# Substitutions in an antibody Fv modelled against a Halococcus protein

The target was the halobacterial output domain-containing protein from Halococcus.

Target sequence: MSTTESLTNRERVENALAALLETDENGNSYRYFRASDLNDIDPEVSGAIAGSHLPTIEEESPLSNGLVVDRYTDTDCGPTLWTVRREQ

Starting Fv, with the heavy chain (HC) and light chain (LC) each numbered sequentially: VH: QVQLVQSGAEVKKPGASVKVSCKASGYTFRYHPLNWVRQAPGQGLEWMGWISPMLGLTNYAQKVQGRVTMTADTSTSTAYMDLRSLRSDDTAVYYCAREYLRIDGDIREYIDVWGQGTTVTVSS VL: DIVMTQTPLSLSVTPGQPASISCKSSQSLLDSNGFTLLYWYLQKPGQPPQLLIYEASNRYSGVPDRFSGSGSGTDFTLKISRVEAEDVGIYYCMQNLKLPYTFGQGTKVEIK

In silico complex, binder last:
């Protein structure tokens, strides 16, 4: 039996975002991240994969599981900075 | 260059409210959280809460929960702290303080720049 | 809440002599990325606090090298190698590992 539980790239990004929130140590209920930081959580989520999905995830926030993604715009710094939190 | 300029001293009676303003300049206001910290006469520093102007999120210290509202107006780069139902033990200097978000490498945050303080005196 | 305990609460120091301030936290201040989230502030008379040391041991921009921070886990020290008149004020340690942010009680440094 070939059971391939195949997640789409979008699903992998969403799962990585939820997992990132669970590493929040200080109780702020949100995390800052760059697209490339999700690779530390899921090796199959490259910065390019994350970056291609994050704008749409932001636009669709809050997601059905309560995730909210927002973009920071800081033209004086390197890659785009994002935040993720749960609605509440 | 980074500056936080607060509103002037206030004298209030018990039961009143006070709204302290904090105008930011020299940085992108909405990207950095802003903390409020108070200091009663002759006492140490007490964190009251913070606001993320970008996210519209706030966190309040339990001691002031229910009596404080922190807001931010990104169009004027100004944060506000409204403390209600004032008591004599709310007499203090109130500071706003920027939480610098550092993103070169691992992401870190720390309070680096403080406003000049606003003295609030609550007396009958 | 993380309790921050400073000792001593008051120091009287001869100019040019060293000073040392201890801060002890009720739990480790090491975060998951290996940073120690301990900060030192100086509040000079009539002024707001100013940042001296971030992440236990790093001097903030413009802070003279006579100030040094050390320690790890729960025990931290601020040292001033040669106290000058401008160093008078109240020194606070602070943690931002967990909300609420908490400060030590303060250590008043005076010149005798």
């Amino acid at each position: 039996m070939s059971t391939t539980e195949s997640l789409t790239n979008r699903e992998r990004v969403e799962n990585a975002l939820a997992a990132l929130l669970e590493t929040d140590e200080n109780g702020n209920s949100y995390r800052y991240f760059r697209a490339s930081d999700l690779n530390d959580i899921d090796p199959e989520v490259s910065g390019a994969i994350a970056g291609s999905h994050l704008p749409t995830i932001e636009e669709e926030s809050p997601l059905s599981n309560g995730l909210v993604v927002d973009r920071y715009t800081d033209t004086d710094c390197g890659p785009t900075l994002w935040t993720v939190r749960r609605e509440q | 260059q980074v500056q936080l300029v607060q509103s002037g001293a206030e004298v209030k009676k018990p039961g009143a409210s006070v709204k302290v303003s904090c105008k930011a300049s020299g940085y992108t206001f909405r990207y950095h959280p802003l903390n409020w910290v108070r200091q009663a006469p002759g006492q140490g520093l007490e964190w009251m809460g913070w606001i993320s102007p970008m996210l519209g999120l706030t966190n309040y210290a339990q001691k002031v929960q229910g009596r404080v509202t922190m807001t931010a107006d990104t169009s004027t780069s100004t944060a506000y702290m409204d403390l209600r139902s004032l008591r004599s033990d709310d007499t203090a200097v109130y500071y706003c303080a920027r939480e610098y978000l550092r993103i070169d490498g691992d992401i870190r945050e720390y309070i680096d720049v403080w406003g000049q303080g606003t003295t609030v005196t609550v007396s009958s | 809440d993380i309790v921050m305990t400073q000792t001593p609460l008051s120091l009287s120091v001869t100019p040019g002599q060293p000073a040392s301030i201890s801060c002890k936290s009720s739990q480790s201040l090491l975060d998951s990325n290996g940073f120690t989230l301990l900060y030192w502030y100086l509040q000079k008379p009539g002024q707001p606090p100013q940042l001296l040391i971030y992440e236990a041991s790093n001097r903030y921009s413009g802070v003279p090298d006579r100030f040094s921070g050390s320690g790890s886990g729960t025990d931290f020290t601020l040292k001033i190698s040669r106290v000058e008149a401008e160093d008078v004020g109240i020194y606070y340690c602070m943690q931002n590992l967990k909300l609420p942010y908490t400060f030590g009680q303060g250590t008043k440094v005076e010149i005798k």

All structures and binding outcomes described here were computed, and none has been tested by experiment.

## The heavy-chain loops and their neighbours

The first mutant carried HC I107Q, and the predicted verdict was strongly detrimental relative to the starting design, which remained the template (the best design so far). HC I107, in CDR-H3, had rested against target Y32, F33 and R34. With glutamine there, the complex could not be modelled reliably, so no new contacts could be read. A plausible inference was that this largely aromatic patch suited a branched hydrocarbon better than an amide, which is costly to bury without hydrogen-bond partners.

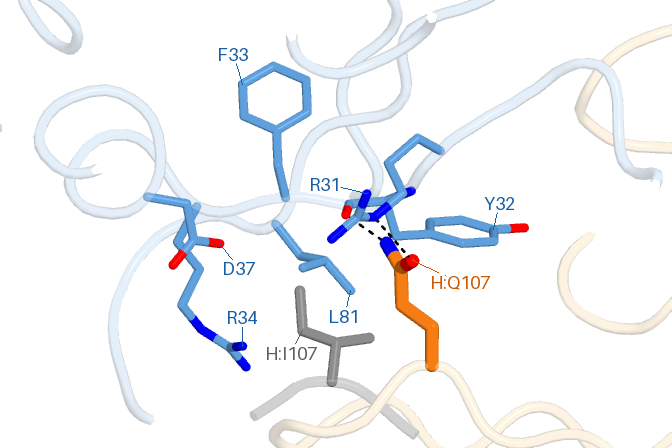
HC I107Q beside target Y32, F33 and R34, with the old side chain in gray, the new one in orange and target residues in blue. Only one of the repeated predictions is pictured each time, with dashes for its possible hydrogen bonds; a bond that most other predictions lack is treated as absent in the text.

With HC Y31D, affinity was expected to hold steady, and the template was kept. The CDR-H1 tyrosine had lain along target Y72, T73 and D74 and hydrogen-bonded to T73, whereas aspartate made only a backbone hydrogen bond to Y72. Elsewhere, HC L55 reached target Y72 and LC K98 reached target N26, while HC I103 and I107 lost their packing against target L81 and R34, respectively. Either the ring contributed little or these shifts made up for its loss.

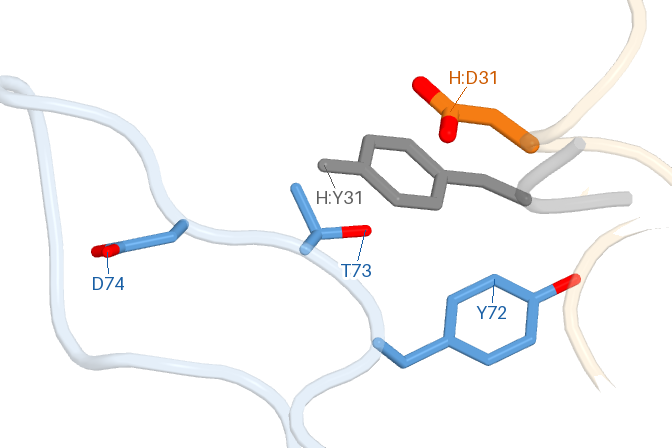
HC Y31D with target Y72, T73 and D74.

The predicted interface of HC G105D + LC Y101F was about equal to that of the template, and neither substitution was retained. HC 105, in CDR-H3, bonded to target R34 through its backbone as either glycine or aspartate, and the added carboxylate formed no salt bridge. LC Y101, in CDR-L3, had only grazed target N28, and phenylalanine made no lasting contact. A backbone bond to target R34 moved from HC I103 to HC D104, and HC E109 gained a hydrogen bond to target Y32. Among other shifts, LC K98 exchanged its bond to target E25 for packing on N26, with no evident net benefit.

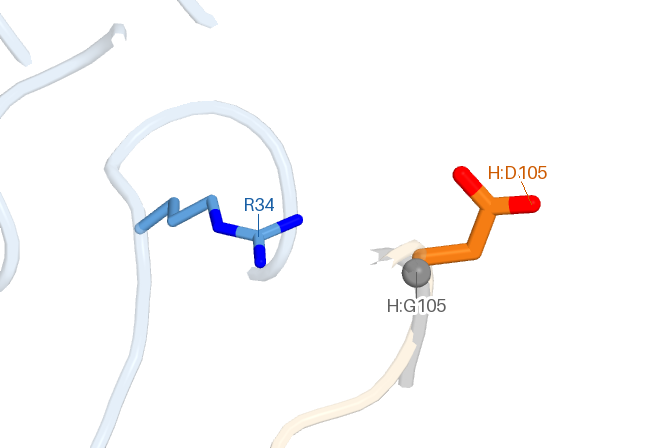
HC G105D with target R34.

When the binder was altered by HC L55Y + N59R, it was predicted to bind far less strongly, and the pair was discarded. Both positions lay in CDR-H2, where HC L55 had fitted against target Y30, D70 and T83, and HC N59 had only brushed target N28. The mutant yielded no dependable binding geometry. Tyrosine may have been too large for the leucine's site, or the long, charged arginine may have been poorly accommodated, but the two effects could not be separated.

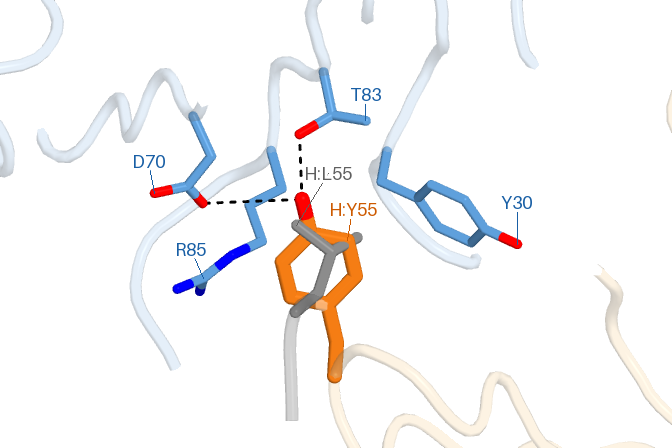
HC L55Y with target Y30, D70, T83 and R85.

For HC L57F + L101P, the computed verdict was severely detrimental, leaving the template unchanged. HC L57, in CDR-H2, had leaned on target Y30, and HC L101, in CDR-H3, on target Y32 and L81. Again the binder could not be placed with confidence. Proline restricts the backbone and removes an amide hydrogen, so it could have reshaped CDR-H3, while phenylalanine could have crowded target Y30. Neither was tested alone.

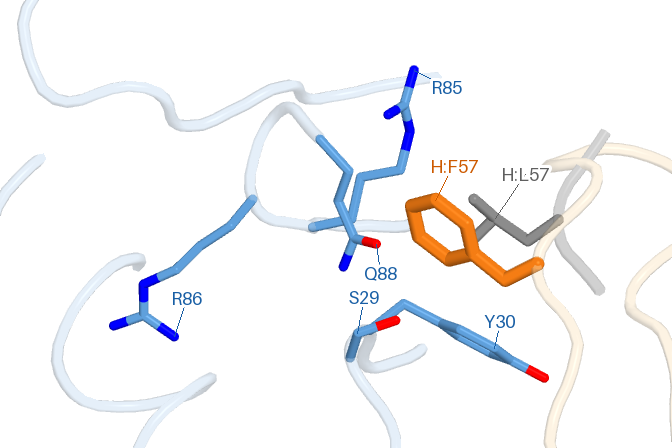
HC L57F with target S29, Y30 and R85.

## The target's tyrosines and its E25–N28 loop

Once the binder carried HC S52N, its predicted affinity rose sharply, and this mutant became the template. The CDR-H2 serine had scarcely reached target Y72. Asparagine hydrogen-bonded to target Y30, Y32 and Y72 and also packed against Y30, while HC L55 gained contact with Y72. Tyrosine hydroxyls can both donate and accept hydrogen bonds, and the longer amide side chain apparently had the reach to engage all three residues. This seemed to outweigh the loss of contacts between HC W50 and target N28, and of a backbone bond between LC L99 and target N26.

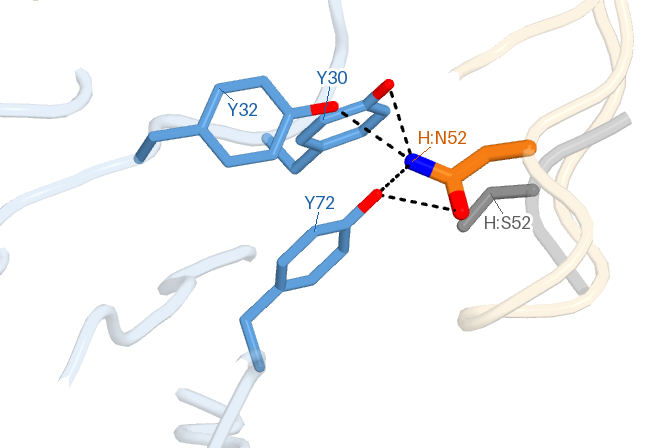
HC S52N with target Y30, Y32 and Y72.

The modelled interface of LC N96Y was comparable to that of the new template, so the substitution was not adopted. The CDR-L3 asparagine had made a backbone hydrogen bond to target N26, whereas tyrosine had no persistent contact with the target. HC Y31 also ceased to pack on target Y72. Neither interaction appeared to be essential.

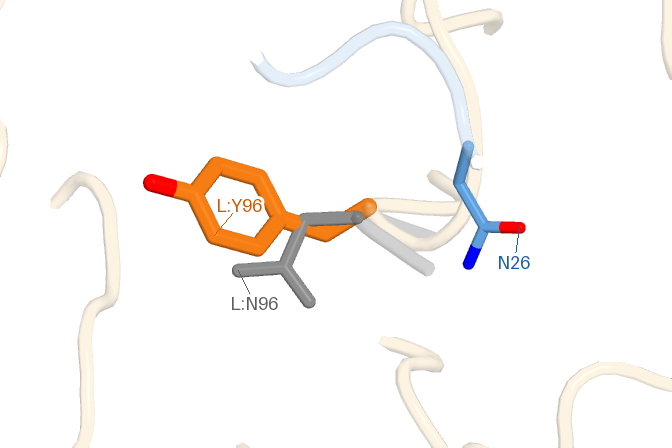
LC N96Y with target N26.

Altered by HC Y31H, the binder was expected to bind about as strongly as before, and tyrosine was kept. In this template, HC Y31 packed against target Y72 and T73, made a backbone hydrogen bond to Y72, and bonded to both the backbone and side chain of D74. Histidine preserved only the backbone bond and the packing on T73. Together with the aspartate mutant, this suggested that the side chain at HC 31 mattered less than its many contacts implied.

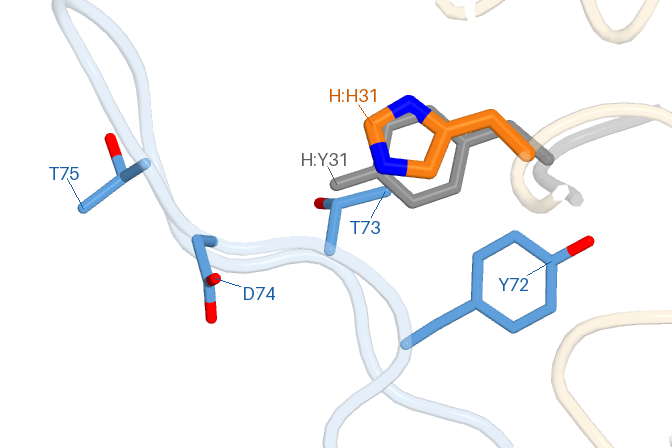
HC Y31H with target Y72, T73 and D74.

The predicted verdict on LC L97R was beneficial, and it joined HC S52N in the template. The CDR-L3 leucine had shared a backbone-to-backbone hydrogen bond with target N26, while arginine bonded to the backbone of target E25. Nearby, LC L99 recovered its backbone bond to target N26 and packed against N28. A long, positively charged hydrogen-bond donor was a natural match for this acidic loop, although the gain may have come partly from the reseating of LC L99.

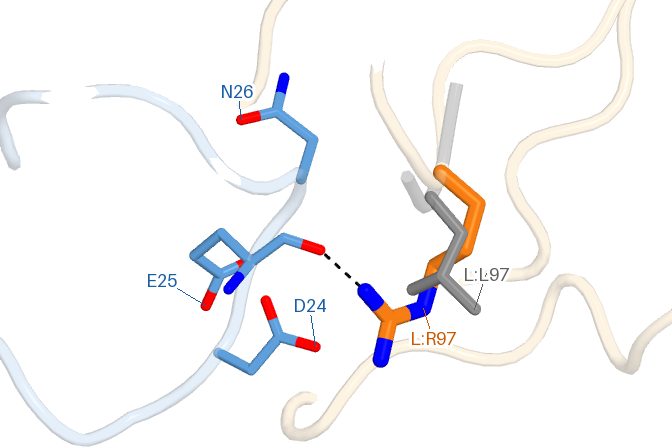
LC L97R with target D24, E25 and N26.

## CDR-H2 and CDR-H1 over the target's strands

With HC M54L, the computed affinity stayed level, and methionine was retained. Both side chains lay against target Y72 from CDR-H2. HC L57 gained contact with target R85, and HC I103 lost contact with target L81. The face of the tyrosine ring seemed to accept either of these similarly sized hydrophobic residues.

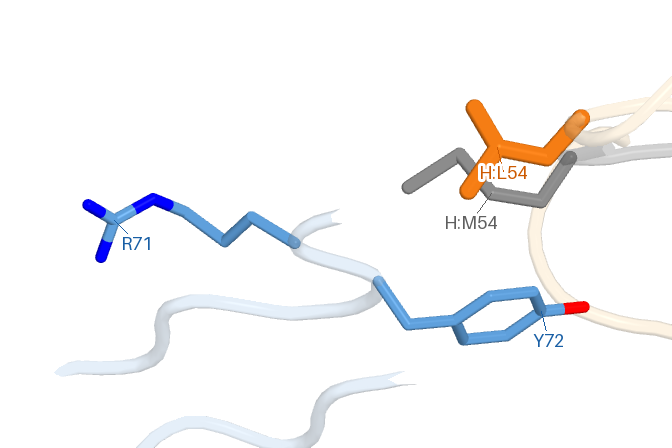
HC M54L with target R71 and Y72.

The predicted interface of HC N52M was far poorer than that of the template, and the mutant was set aside. Methionine still packed among target Y30, Y32 and Y72, but made none of the asparagine's hydrogen bonds. HC L55 and L57 both lost contact with target Y30, the latter touching R85 instead, and HC I107 lost contact with target F33. Filling the space was evidently not enough. Serine was probably too short for this site, and methionine too bulky and too weak a hydrogen-bond partner.

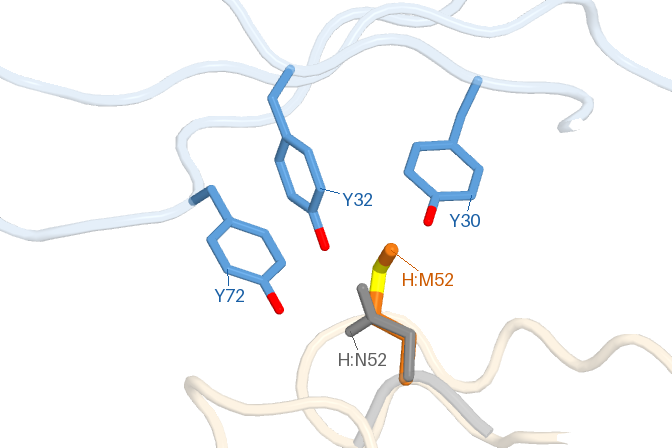
HC N52M with target Y30, Y32 and Y72.

When HC P33N + L34M was introduced, the binder was predicted to bind more strongly, and both CDR-H1 substitutions entered the template. HC P33 had been at the very limit of contact with target Y30, Y32 and Y72, whereas asparagine formed a hydrogen bond to Y30. HC 34 made no stable target contact as either leucine or methionine. The new bond offered the most direct explanation, but an indirect effect of methionine on the loop could not be excluded, so the gain belonged to the pair.

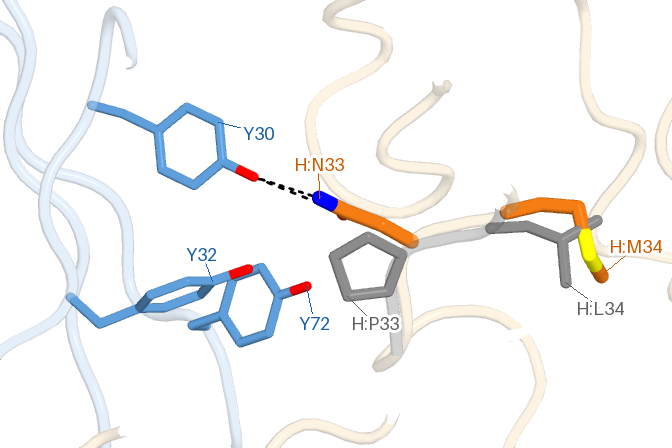
HC P33N + L34M with target Y30, Y32 and Y72.

## CDR-H3 and CDR-L1

For HC I103Y, the computed verdict was inconsequential, and the template stood. This CDR-H3 position made a backbone hydrogen bond to target R34 with either side chain, and tyrosine added packing against target L81. That contact had come and gone in earlier mutants with little effect, suggesting that the position served mainly through its backbone.

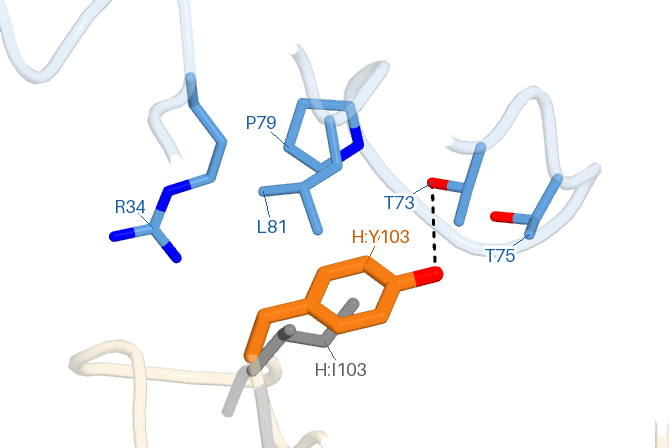
HC I103Y with target R34 and L81.

With HC E109I + LC S32P, affinity was expected to remain much the same, and neither substitution was carried forward. In CDR-H3, isoleucine kept the glutamate's packing on target Y32 but lost its hydrogen bond. In CDR-L1, proline gave up the serine's hydrogen bond to target E25 and rested against D24. HC I107 also traded target R34 for L81, and LC K98 gained contact with target N26. The added packing may have offset the lost polar contacts, although opposing effects of the two substitutions were also possible.

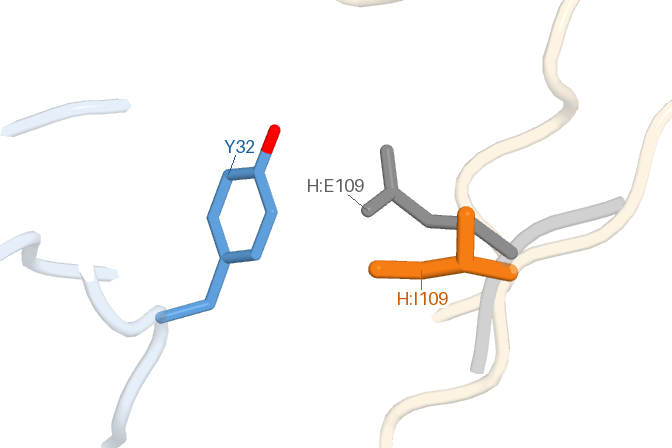
HC E109I with target Y32.

The modelled interface of HC D106P was roughly equal to that of the template, which was retained. Aspartate and proline both made only glancing contact with target R34. The acidic side chain therefore seemed to gain little from the nearby arginine, and this point in CDR-H3 tolerated a constrained backbone.

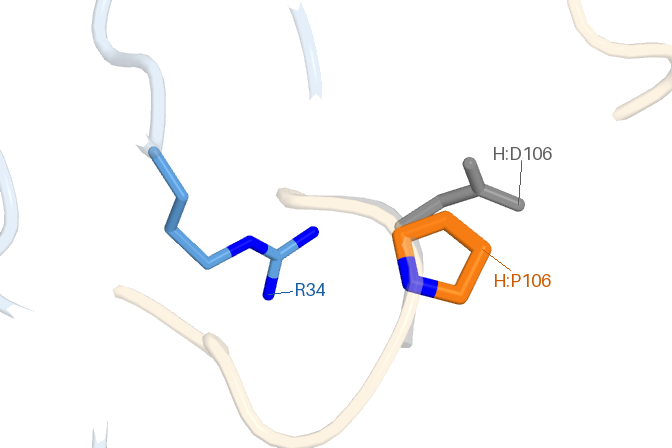
HC D106P with target R34.

## What the target wanted from a binder

The best design combined HC P33N + L34M + S52N with LC L97R. Its interface was modelled with confidence, and its predicted binding was far better than that of the starting Fv.

Final sequences: VH: QVQLVQSGAEVKKPGASVKVSCKASGYTFRYHNMNWVRQAPGQGLEWMGWINPMLGLTNYAQKVQGRVTMTADTSTSTAYMDLRSLRSDDTAVYYCAREYLRIDGDIREYIDVWGQGTTVTVSS VL: DIVMTQTPLSLSVTPGQPASISCKSSQSLLDSNGFTLLYWYLQKPGQPPQLLIYEASNRYSGVPDRFSGSGSGTDFTLKISRVEAEDVGIYYCMQNRKLPYTFGQGTKVEIK

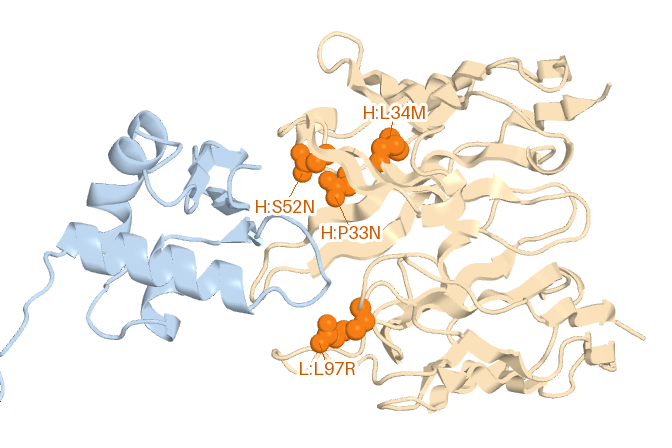
The whole final complex, with the target in pale blue, the binder in pale orange and the side chains that differ from the start as orange spheres.

Above all, the predictions favored hydrogen bonding to target Y30, Y32 and Y72. Asparagine at HC 52 engaged all three, and asparagine at HC 33, introduced alongside HC M34, added a bond to Y30. Hydrophobic side chains surrounded this polar centre: HC W50, L55 and L57 on target Y30, HC M54, L55 and L101 on target Y72, and HC L101 and I107 on target Y32.

At the margins, the predictions favored arginine at LC 97, which formed a salt bridge with target E25 in the final model, beside the backbone bond from LC L99 to target N26. Target R34 was held by the backbone of HC 103 and 105. Changing those side chains brought no predicted gain, and neither did the substitutions tried at HC 31, 54, 106 and 109 or LC 32, 96 and 101.

The predictions argued against replacing the amide at HC 52 with a longer hydrophobic side chain, or the isoleucine at HC 107 with a polar one such as glutamine. They also disfavored HC L55Y + N59R and HC L57F + L101P, making the leucines at HC 55, 57 and 101 the cautious choice, although none was changed in isolation.